Recognition of an NFACT RNA-binding domain by a nanobody

A site that mixes nonpolar side chains, charged groups and exposed backbone poses a problem of balance: a binder must cover the hydrocarbon while compensating the polar groups for the water they lose. The target here is an NFACT RNA-binding domain-containing protein from a viral metagenome, and the binder is a nanobody. All structures and changes in binding are computed, and none is measured.

Target sequence: MKTTSVYIECIKTTIEYHIGGNAAENFDLIDNAEPNDIWFHVDGLPSAHIVASIPESMRLDKKQWLKIAKQGSVLCKQHSKYASQKNLPIVFTEIKNVEKTDVIGRVNITNQRTVYI

Starting nanobody: QVQLVESGGGLVQAGGSLRLSCAASGRTSGISSMGWFRRAPGKEREFVATIALSDDITFYTDSVKGRFTISRDHAKNTVSLQMNSLRPEDTAVYYCAANVGTYSSNINDLYDYWGQGTRVTVSA

Structure prediction before any mutation:
């Protein structure tokens, strides 16, 4: 499991992004996360799961929240087999909307948003 | 419920071509990607190709790159696999698969629905 810290200027805070390296770690990301943390995946294709850890004390407006989500989407693309693809669809949602299945590393999600990068 | 029906399999000589087709029916509005897998005798099912339906991004296993092309009919939930320069090692049952909102880092676990398969035999 890798952790990458990114300083995000508009919120003047470093956000930790956790990157799963296999099916078991992808479930560990979810188990170690808080409900309002943000989960990321390439839409429709296999990719690493990424979780952005959101400090509970932090108040974010929608624009600041979306900056965190866009950075996580860039990392998701970079850690995928599709890093050179144009307009790659990345989905993201809060961890509370991620449900594990009985197949390790496989999840269902709701309330997702999609960005193309 | 999604149902997938493959067609286009058959016998072909090495160096030849075949075009497989997969038709999706039922609750198809939720399909995010469709792909092809194959199972050779005595082997595990392996990934061949996939296409994301939102923007037609494709991904292929290395052994078929440059020979196989996955495509889809934008008006229908139908995908095709054009298989050129076929080799005896391409002999397998080919399965269509569809993803409807599950997520995994493992391509073999990404797909929720599977067809019954179509047989492709490539003779030397």
């Amino acid at each position: 499991m890798k952790t990458t810290s990114v300083y995000i200027e508009c919120i003047k805070t470093t956000i930790e992004y956790h990157i799963g390296g296999n099916a078991a770690e992808n479930f560990d990301l979810i188990d170690n996360a808080e409900p309002n943390d943000i989960w990321f995946h390439v839409d429709g294709l296999p990719s690493a799961h990424i979780v952005a850890s959101i400090p509970e004390s932090m108040r974010l407006d929608k624009k600041q929240w979306l900056k965190i989500a866009k950075q996580g989407s860039v990392l998701c693309k970079q850690h995928s087999k599709y890093a050179s693809q144009k307009n790659l669809p990345i989905v993201f949602t809060e961890i509370k909307n991620v449900e594990k299945t009985d197949v390790i590393g496989r999840v269902n999600i709701t309330n997702q948003r999609t960005v193309y990068i | 419920q999604v149902q997938l029906v493959e067609s286009g399999g058959g016998l072909v000589q090495a160096g030849g071509s075949l075009r497989l087709s997969c038709a999706a029916s039922g609750r198809t509005s939720g399909i995010s990607s469709m792909g092809w897998f194959r199972r050779a005798p005595g082997k595990e099912r392996e990934f061949v190709a996939t296409i994301a339906l939102s923007d037609d991004i494709t991904f292929y296993t290395d052994s078929v790159k440059g020979r196989f092309t996955i495509s889809r009919d934008h008006a229908k939930n139908t995908v095709s696999l054009q298989m050129n320069s076929l080799r005896p090692e391409d002999t397998a049952v080919y399965y269509c698969a569809a993803n409807v909102g599950t997520y995994s880092s493992n391509i073999n676990d990404l797909y929720d629905y599977w067809g019954q398969g179509t047989r492709v035999t490539v003779s030397a």

Residues are numbered sequentially along each chain, without an antibody scheme. At the start, the nanobody's CDR3 meets target residues including H41, L45, P46 and R106, while CDR1 touches G44 and CDR2 reaches K81 and Q85. Each mutant carries one replacement in the nanobody and is compared with the incumbent, the best design so far.

1. N106S, in CDR3, scores level with the starting design, which remains the incumbent. Asparagine and serine both only graze target P46, so shortening the side chain probably changes little at the interface.

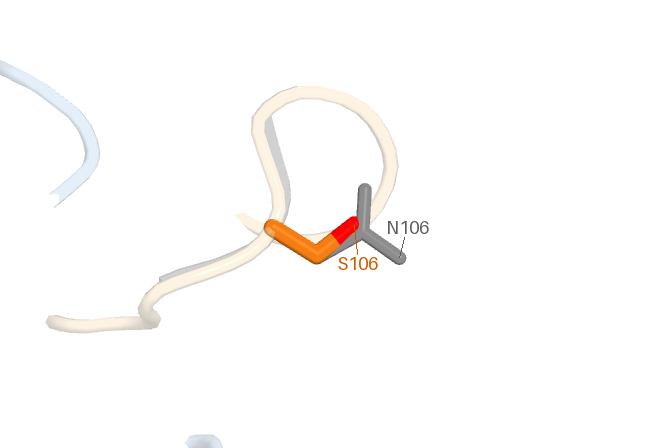
N106S, with the old side chain gray and the new one orange; target residues, blue in other close-ups, are too distant to be drawn. These views use one predicted model apiece and draw its polar contacts as dashes; only those that persist from model to model count as bonds in the text.

2. L110D, in CDR3, is predicted to destabilize the complex greatly. The leucine rests against target L45, whereas the mutant cannot be placed reliably on the target. A likely cause is the exchange of a nonpolar partner for a carboxylate that is costly to remove from water.

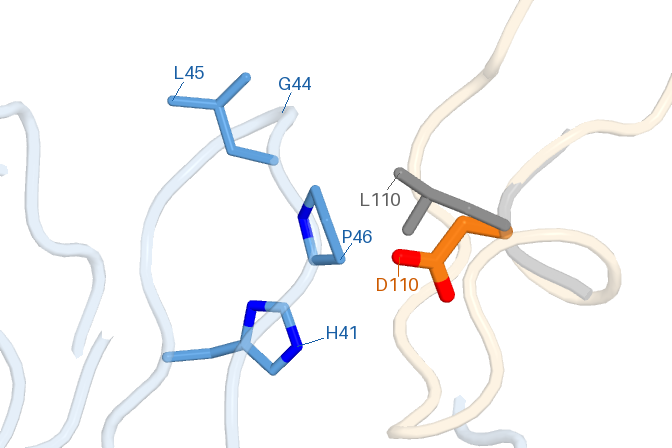
L110D with target H41, G44, L45 and P46.

3. With T102D, in CDR3, predicted binding is essentially unchanged. Threonine lies against target R106. Aspartate keeps that contact, adds a salt bridge to it and reaches target V107 and N108, while nanobody Y60 gains a backbone hydrogen bond to target Q85. The cost of desolvating the charges may cancel these gains, and the replacement is not kept.

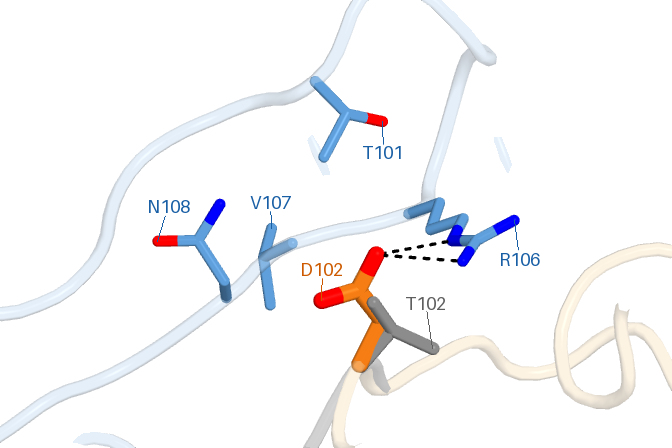
T102D with target T101, R106, V107 and N108.

4. The CDR3 mutant I107R scores far below the incumbent. Isoleucine sits against the ring of target P46, and with arginine no dependable binding geometry emerges. A long, charged side chain is presumably a poor match for this small nonpolar surface.

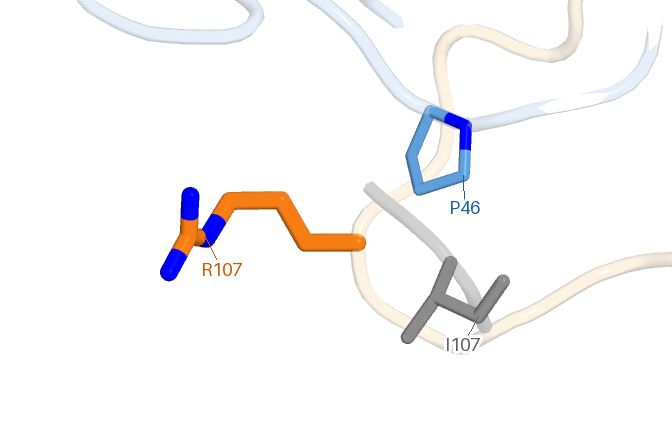
I107R laid onto the earlier design's pose, with target P46.

5. S105N, in CDR3, makes no appreciable difference to predicted binding, and serine stays. Both residues hydrogen-bond to N26 in a target helix, which suggests that either a hydroxyl or an amide can serve.

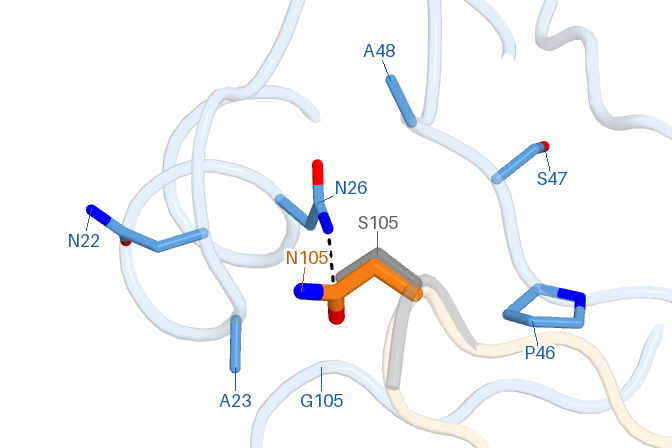
S105N with nearby target residues, including N22, A23, N26 and S47.

6. T102L is predicted to stabilize the complex, and this mutant becomes the incumbent. Leucine, like threonine, leans on target R106, so the gain involves no new partner. It may cover the hydrocarbon portion of the arginine more effectively, without the desolvation cost that aspartate would pay.

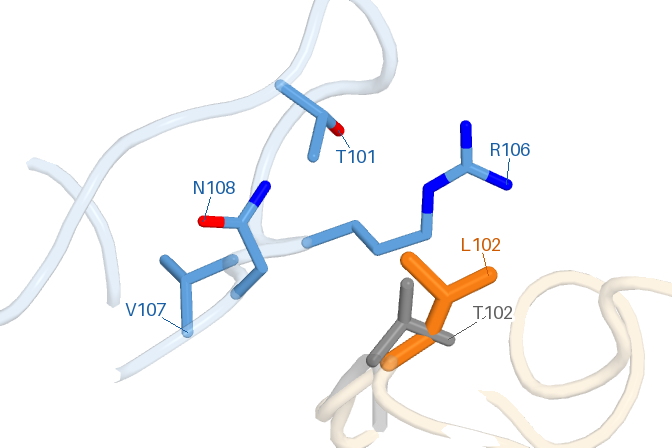
T102L with target T101, R106, V107 and N108.

7. I57Y, in CDR2, scores about the same as the incumbent and is set aside. Isoleucine now touches target L45 and Q85. Tyrosine retains both and adds target Y82, while nanobody S32 gains a hydrogen bond to target D43. There seems to be room for a ring, but no net reward for it.

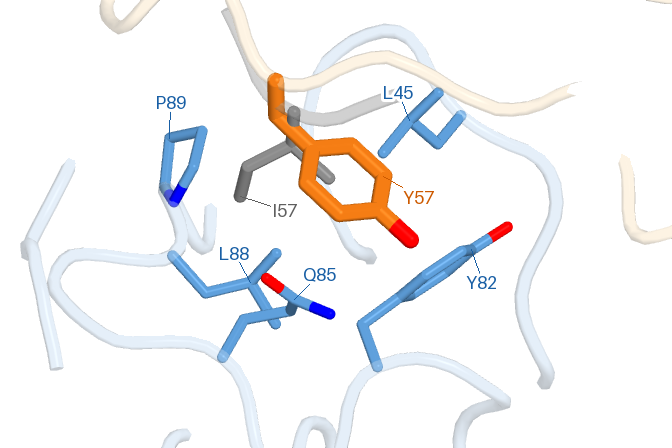
I57Y with target L45, Y82, Q85, L88 and P89.

8. Predicted binding is weaker with S54D, in CDR2. Serine brushes target P89, and aspartate finds no lasting partner. Elsewhere, nanobody S33 loses its hydrogen bond and packing with target G44, and nanobody A52 leaves target L45. Nanobody F47 and F59 meet L45 instead, and I57 reaches target Y116. The added charge may favor a shifted, poorer fit.

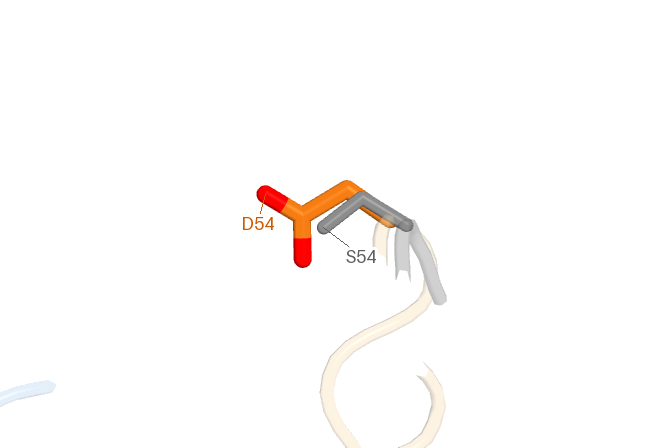
S54D, with the old binder laid onto the new pose and no target residue near enough to be drawn.

9. I57Q scores below the incumbent. Glutamine gives up isoleucine's contacts with target L45 and Q85 for one with target Y116. Nanobody S33 and A52 again part from target G44 and L45, as nanobody F47 and F59 move against L45. Since tyrosine is tolerated, position 57 appears to need a substantial nonpolar surface.

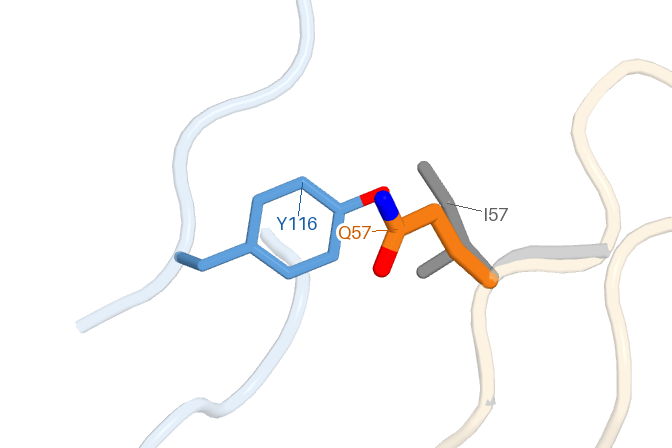
I57Q with target Y116, the old binder laid onto the new pose.

10. Y103F, in CDR3, leaves predicted binding much as it is, and the incumbent stands. Either ring nestles among target W39, H41, V91 and I109, and the main-chain hydrogen bond with target V107 persists. Only the hydrogen bond to target D43 disappears, implying that the hydroxyl contributes little on balance.

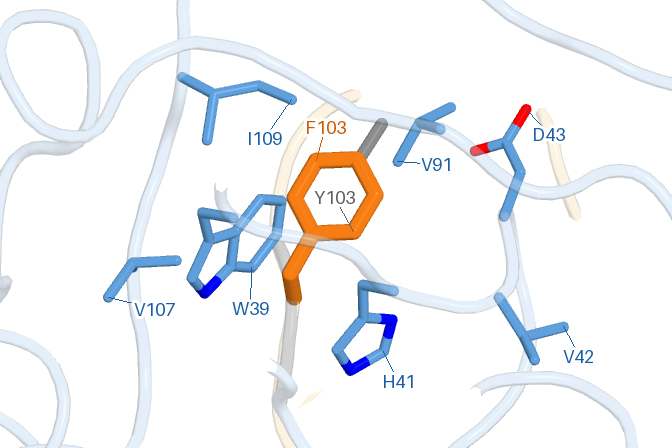
Y103F with surrounding target residues, including W39, H41, D43, V91, V107 and I109.

11. S104D, in CDR3, is predicted to destabilize the complex severely. Both residues make a backbone hydrogen bond to target H41 and lie against target R106, so the contacts do not explain the loss. Possibly the space is too confined for a larger, charged group, even with an arginine nearby.

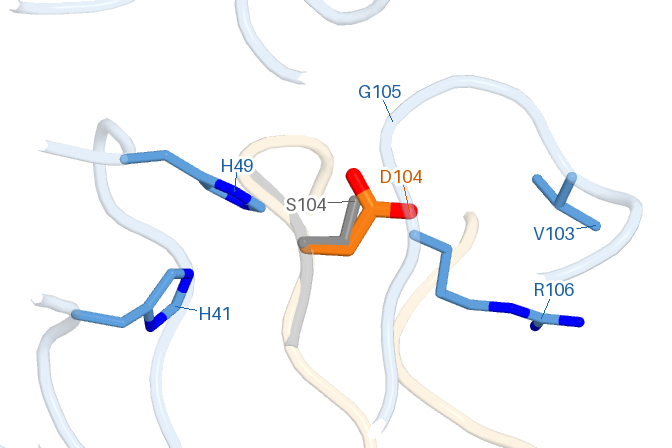
S104D with target H41, H49, V103, G105 and R106.

12. With Y103V, predicted binding is far weaker. Tyrosine spans target W39, H41, V91 and I109, while the valine mutant yields no trustworthy arrangement of the complex. Taken with the tolerance of phenylalanine, this points to the aromatic ring as the important feature. Valine is nonpolar but probably too short to fill the space.

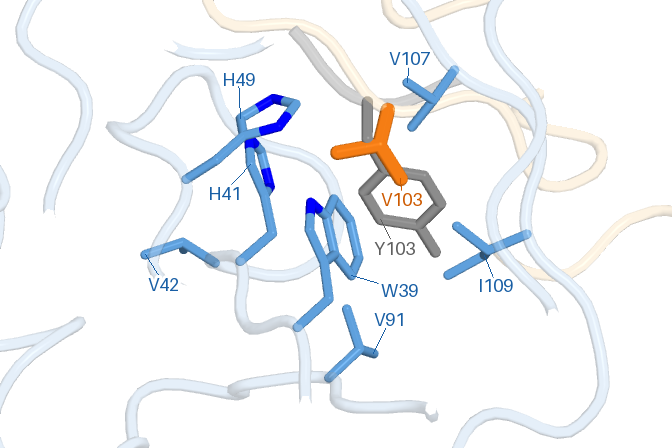
Y103V with surrounding target residues, including W39, H41, V91 and I109.

13. S54I scores on a par with the incumbent and is not carried forward. In place of serine's glancing contact with target P89, isoleucine meets target Y116, and nanobody S32 gains a hydrogen bond to target D43. Bulk is accepted here, so aspartate's penalty more plausibly comes from its charge.

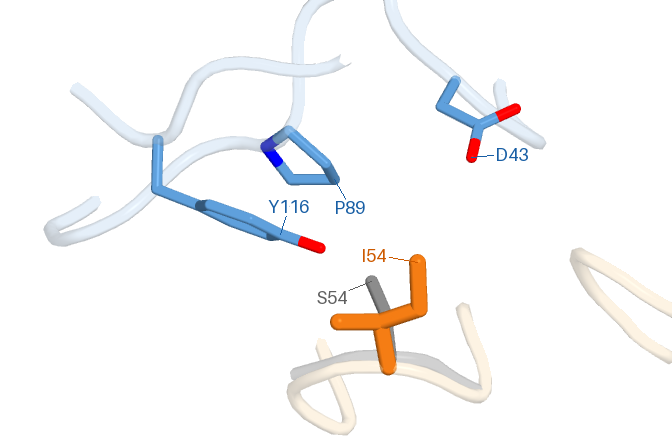
S54I with target D43, P89 and Y116.

14. The I107L mutant scores below the incumbent. Both isomers touch target P46, but with leucine nanobody S33 and A52 lose target G44 and L45. Nanobody F47 and F59 take up L45, and I57 meets target Y116. Beyond being nonpolar, the side chain at 107 may need isoleucine's branching to seat the nanobody well.

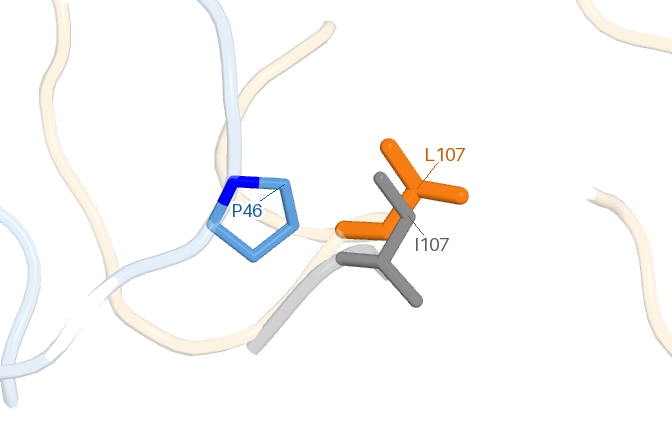
I107L with target P46.

15. A52F, in CDR2, makes predicted binding much weaker. Alanine's methyl group touches target L45, whereas the phenyl ring lies against target D43, G44 and P89. Nanobody S33 loses its hold on G44 and I57 leaves L45, and a salt bridge gained between nanobody D112 and target R106 does not compensate. The ring seems too large, disturbing its neighbors to find room.

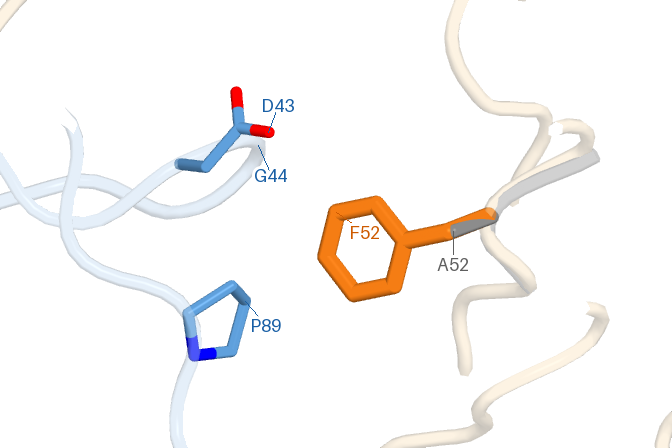
A52F with target D43, G44 and P89, the old binder laid onto the new pose.

16. S33N, in CDR1, is predicted to destabilize the complex. Serine fits against target G44 and hydrogen-bonds to its backbone, while asparagine bonds to target D43 instead. Nanobody A52 and I57 lose target L45, although F47 gains it and D55 and I57 reach target Y116. The longer side chain probably prevents the close approach that serine allows.

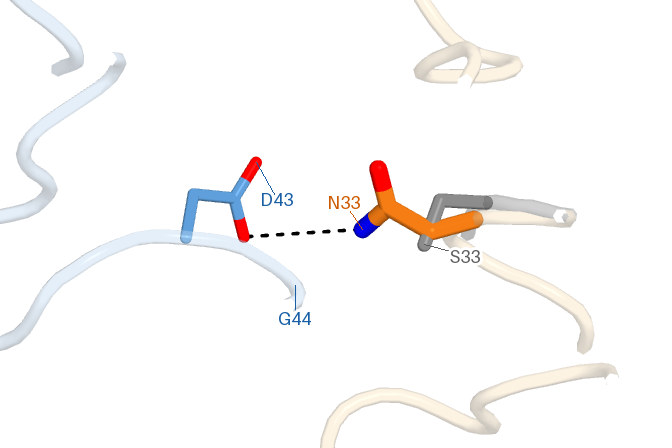
S33N with target D43 and G44, the old binder laid onto the new pose.

17. Predicted binding is stronger with A52V, which joins T102L in the incumbent. Valine keeps alanine's contact with target L45. Nanobody I57 loses that partner, but nanobody S32 gains a hydrogen bond to target D43, and Y103 adds packing against it. Two extra methyl groups plausibly fill space beside L45 without the disruption caused by a phenyl ring.

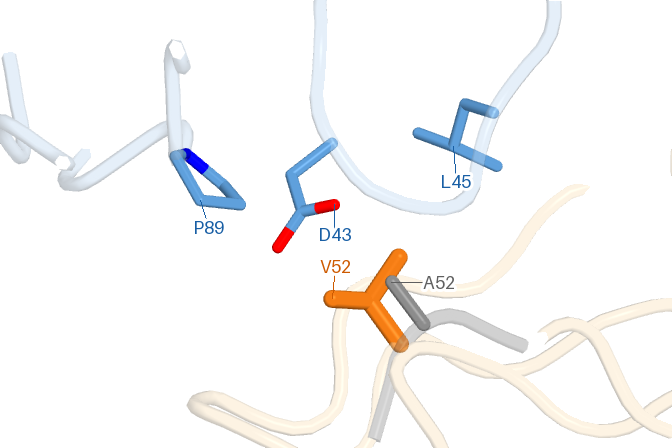
A52V with target D43, L45 and P89.

18. D55T, in CDR2, scores above the incumbent and is retained. Aspartate only skirts target K86, N87, L88, P89 and Y116, whereas threonine settles against P89 and Y116. Nanobody L110 also gains target P46, and the bond from nanobody S32 to target D43 lapses. A neutral side chain bearing a methyl group likely suits the two rings better than a carboxylate does.

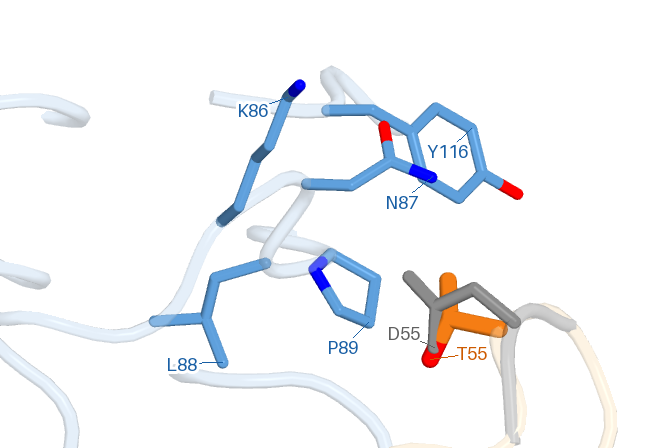
D55T with target K86, N87, L88, P89 and Y116.

The best design of the series combines A52V, D55T and T102L. It scores far above the starting nanobody, and its interface is predicted with confidence.

Final nanobody: QVQLVESGGGLVQAGGSLRLSCAASGRTSGISSMGWFRRAPGKEREFVATIVLSTDITFYTDSVKGRFTISRDHAKNTVSLQMNSLRPEDTAVYYCAANVGLYSSNINDLYDYWGQGTRVTVSA

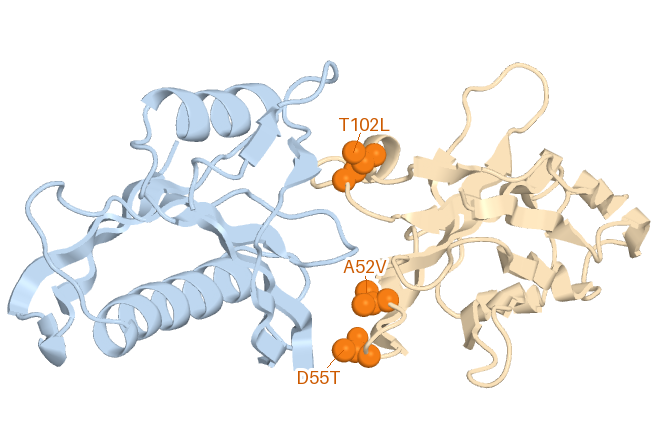
The whole final complex, with the target pale blue, the nanobody pale orange and the side chains introduced by A52V, D55T and T102L as orange spheres.

The predictions favor a binder built around fitted nonpolar contacts. In CDR3, this means an aromatic ring at 103 for target W39, H41, V91 and I109, isoleucine at 107 for target P46, leucine at 110 for target L45 and P46, and leucine at 102 against target R106. In CDR2, they favor valine at 52 beside target L45, threonine at 55 against target P89 and Y116, and a largely nonpolar residue at 57. Serine is preferred at nanobody positions 33 and 104, next to target G44 and H41 respectively, though only one alternative is tested at each.

The replacements to avoid, by the same predictions, are aspartate at 54, 104 or 110, arginine or even leucine at 107, glutamine at 57, asparagine at 33, a bulky ring at 52 and a short side chain at 103. Positions 105 and 106 accept an exchange between serine and asparagine. An added salt bridge or hydrogen bond does not by itself strengthen predicted binding, and each favorable replacement leaves nanobody S33 seated against target G44.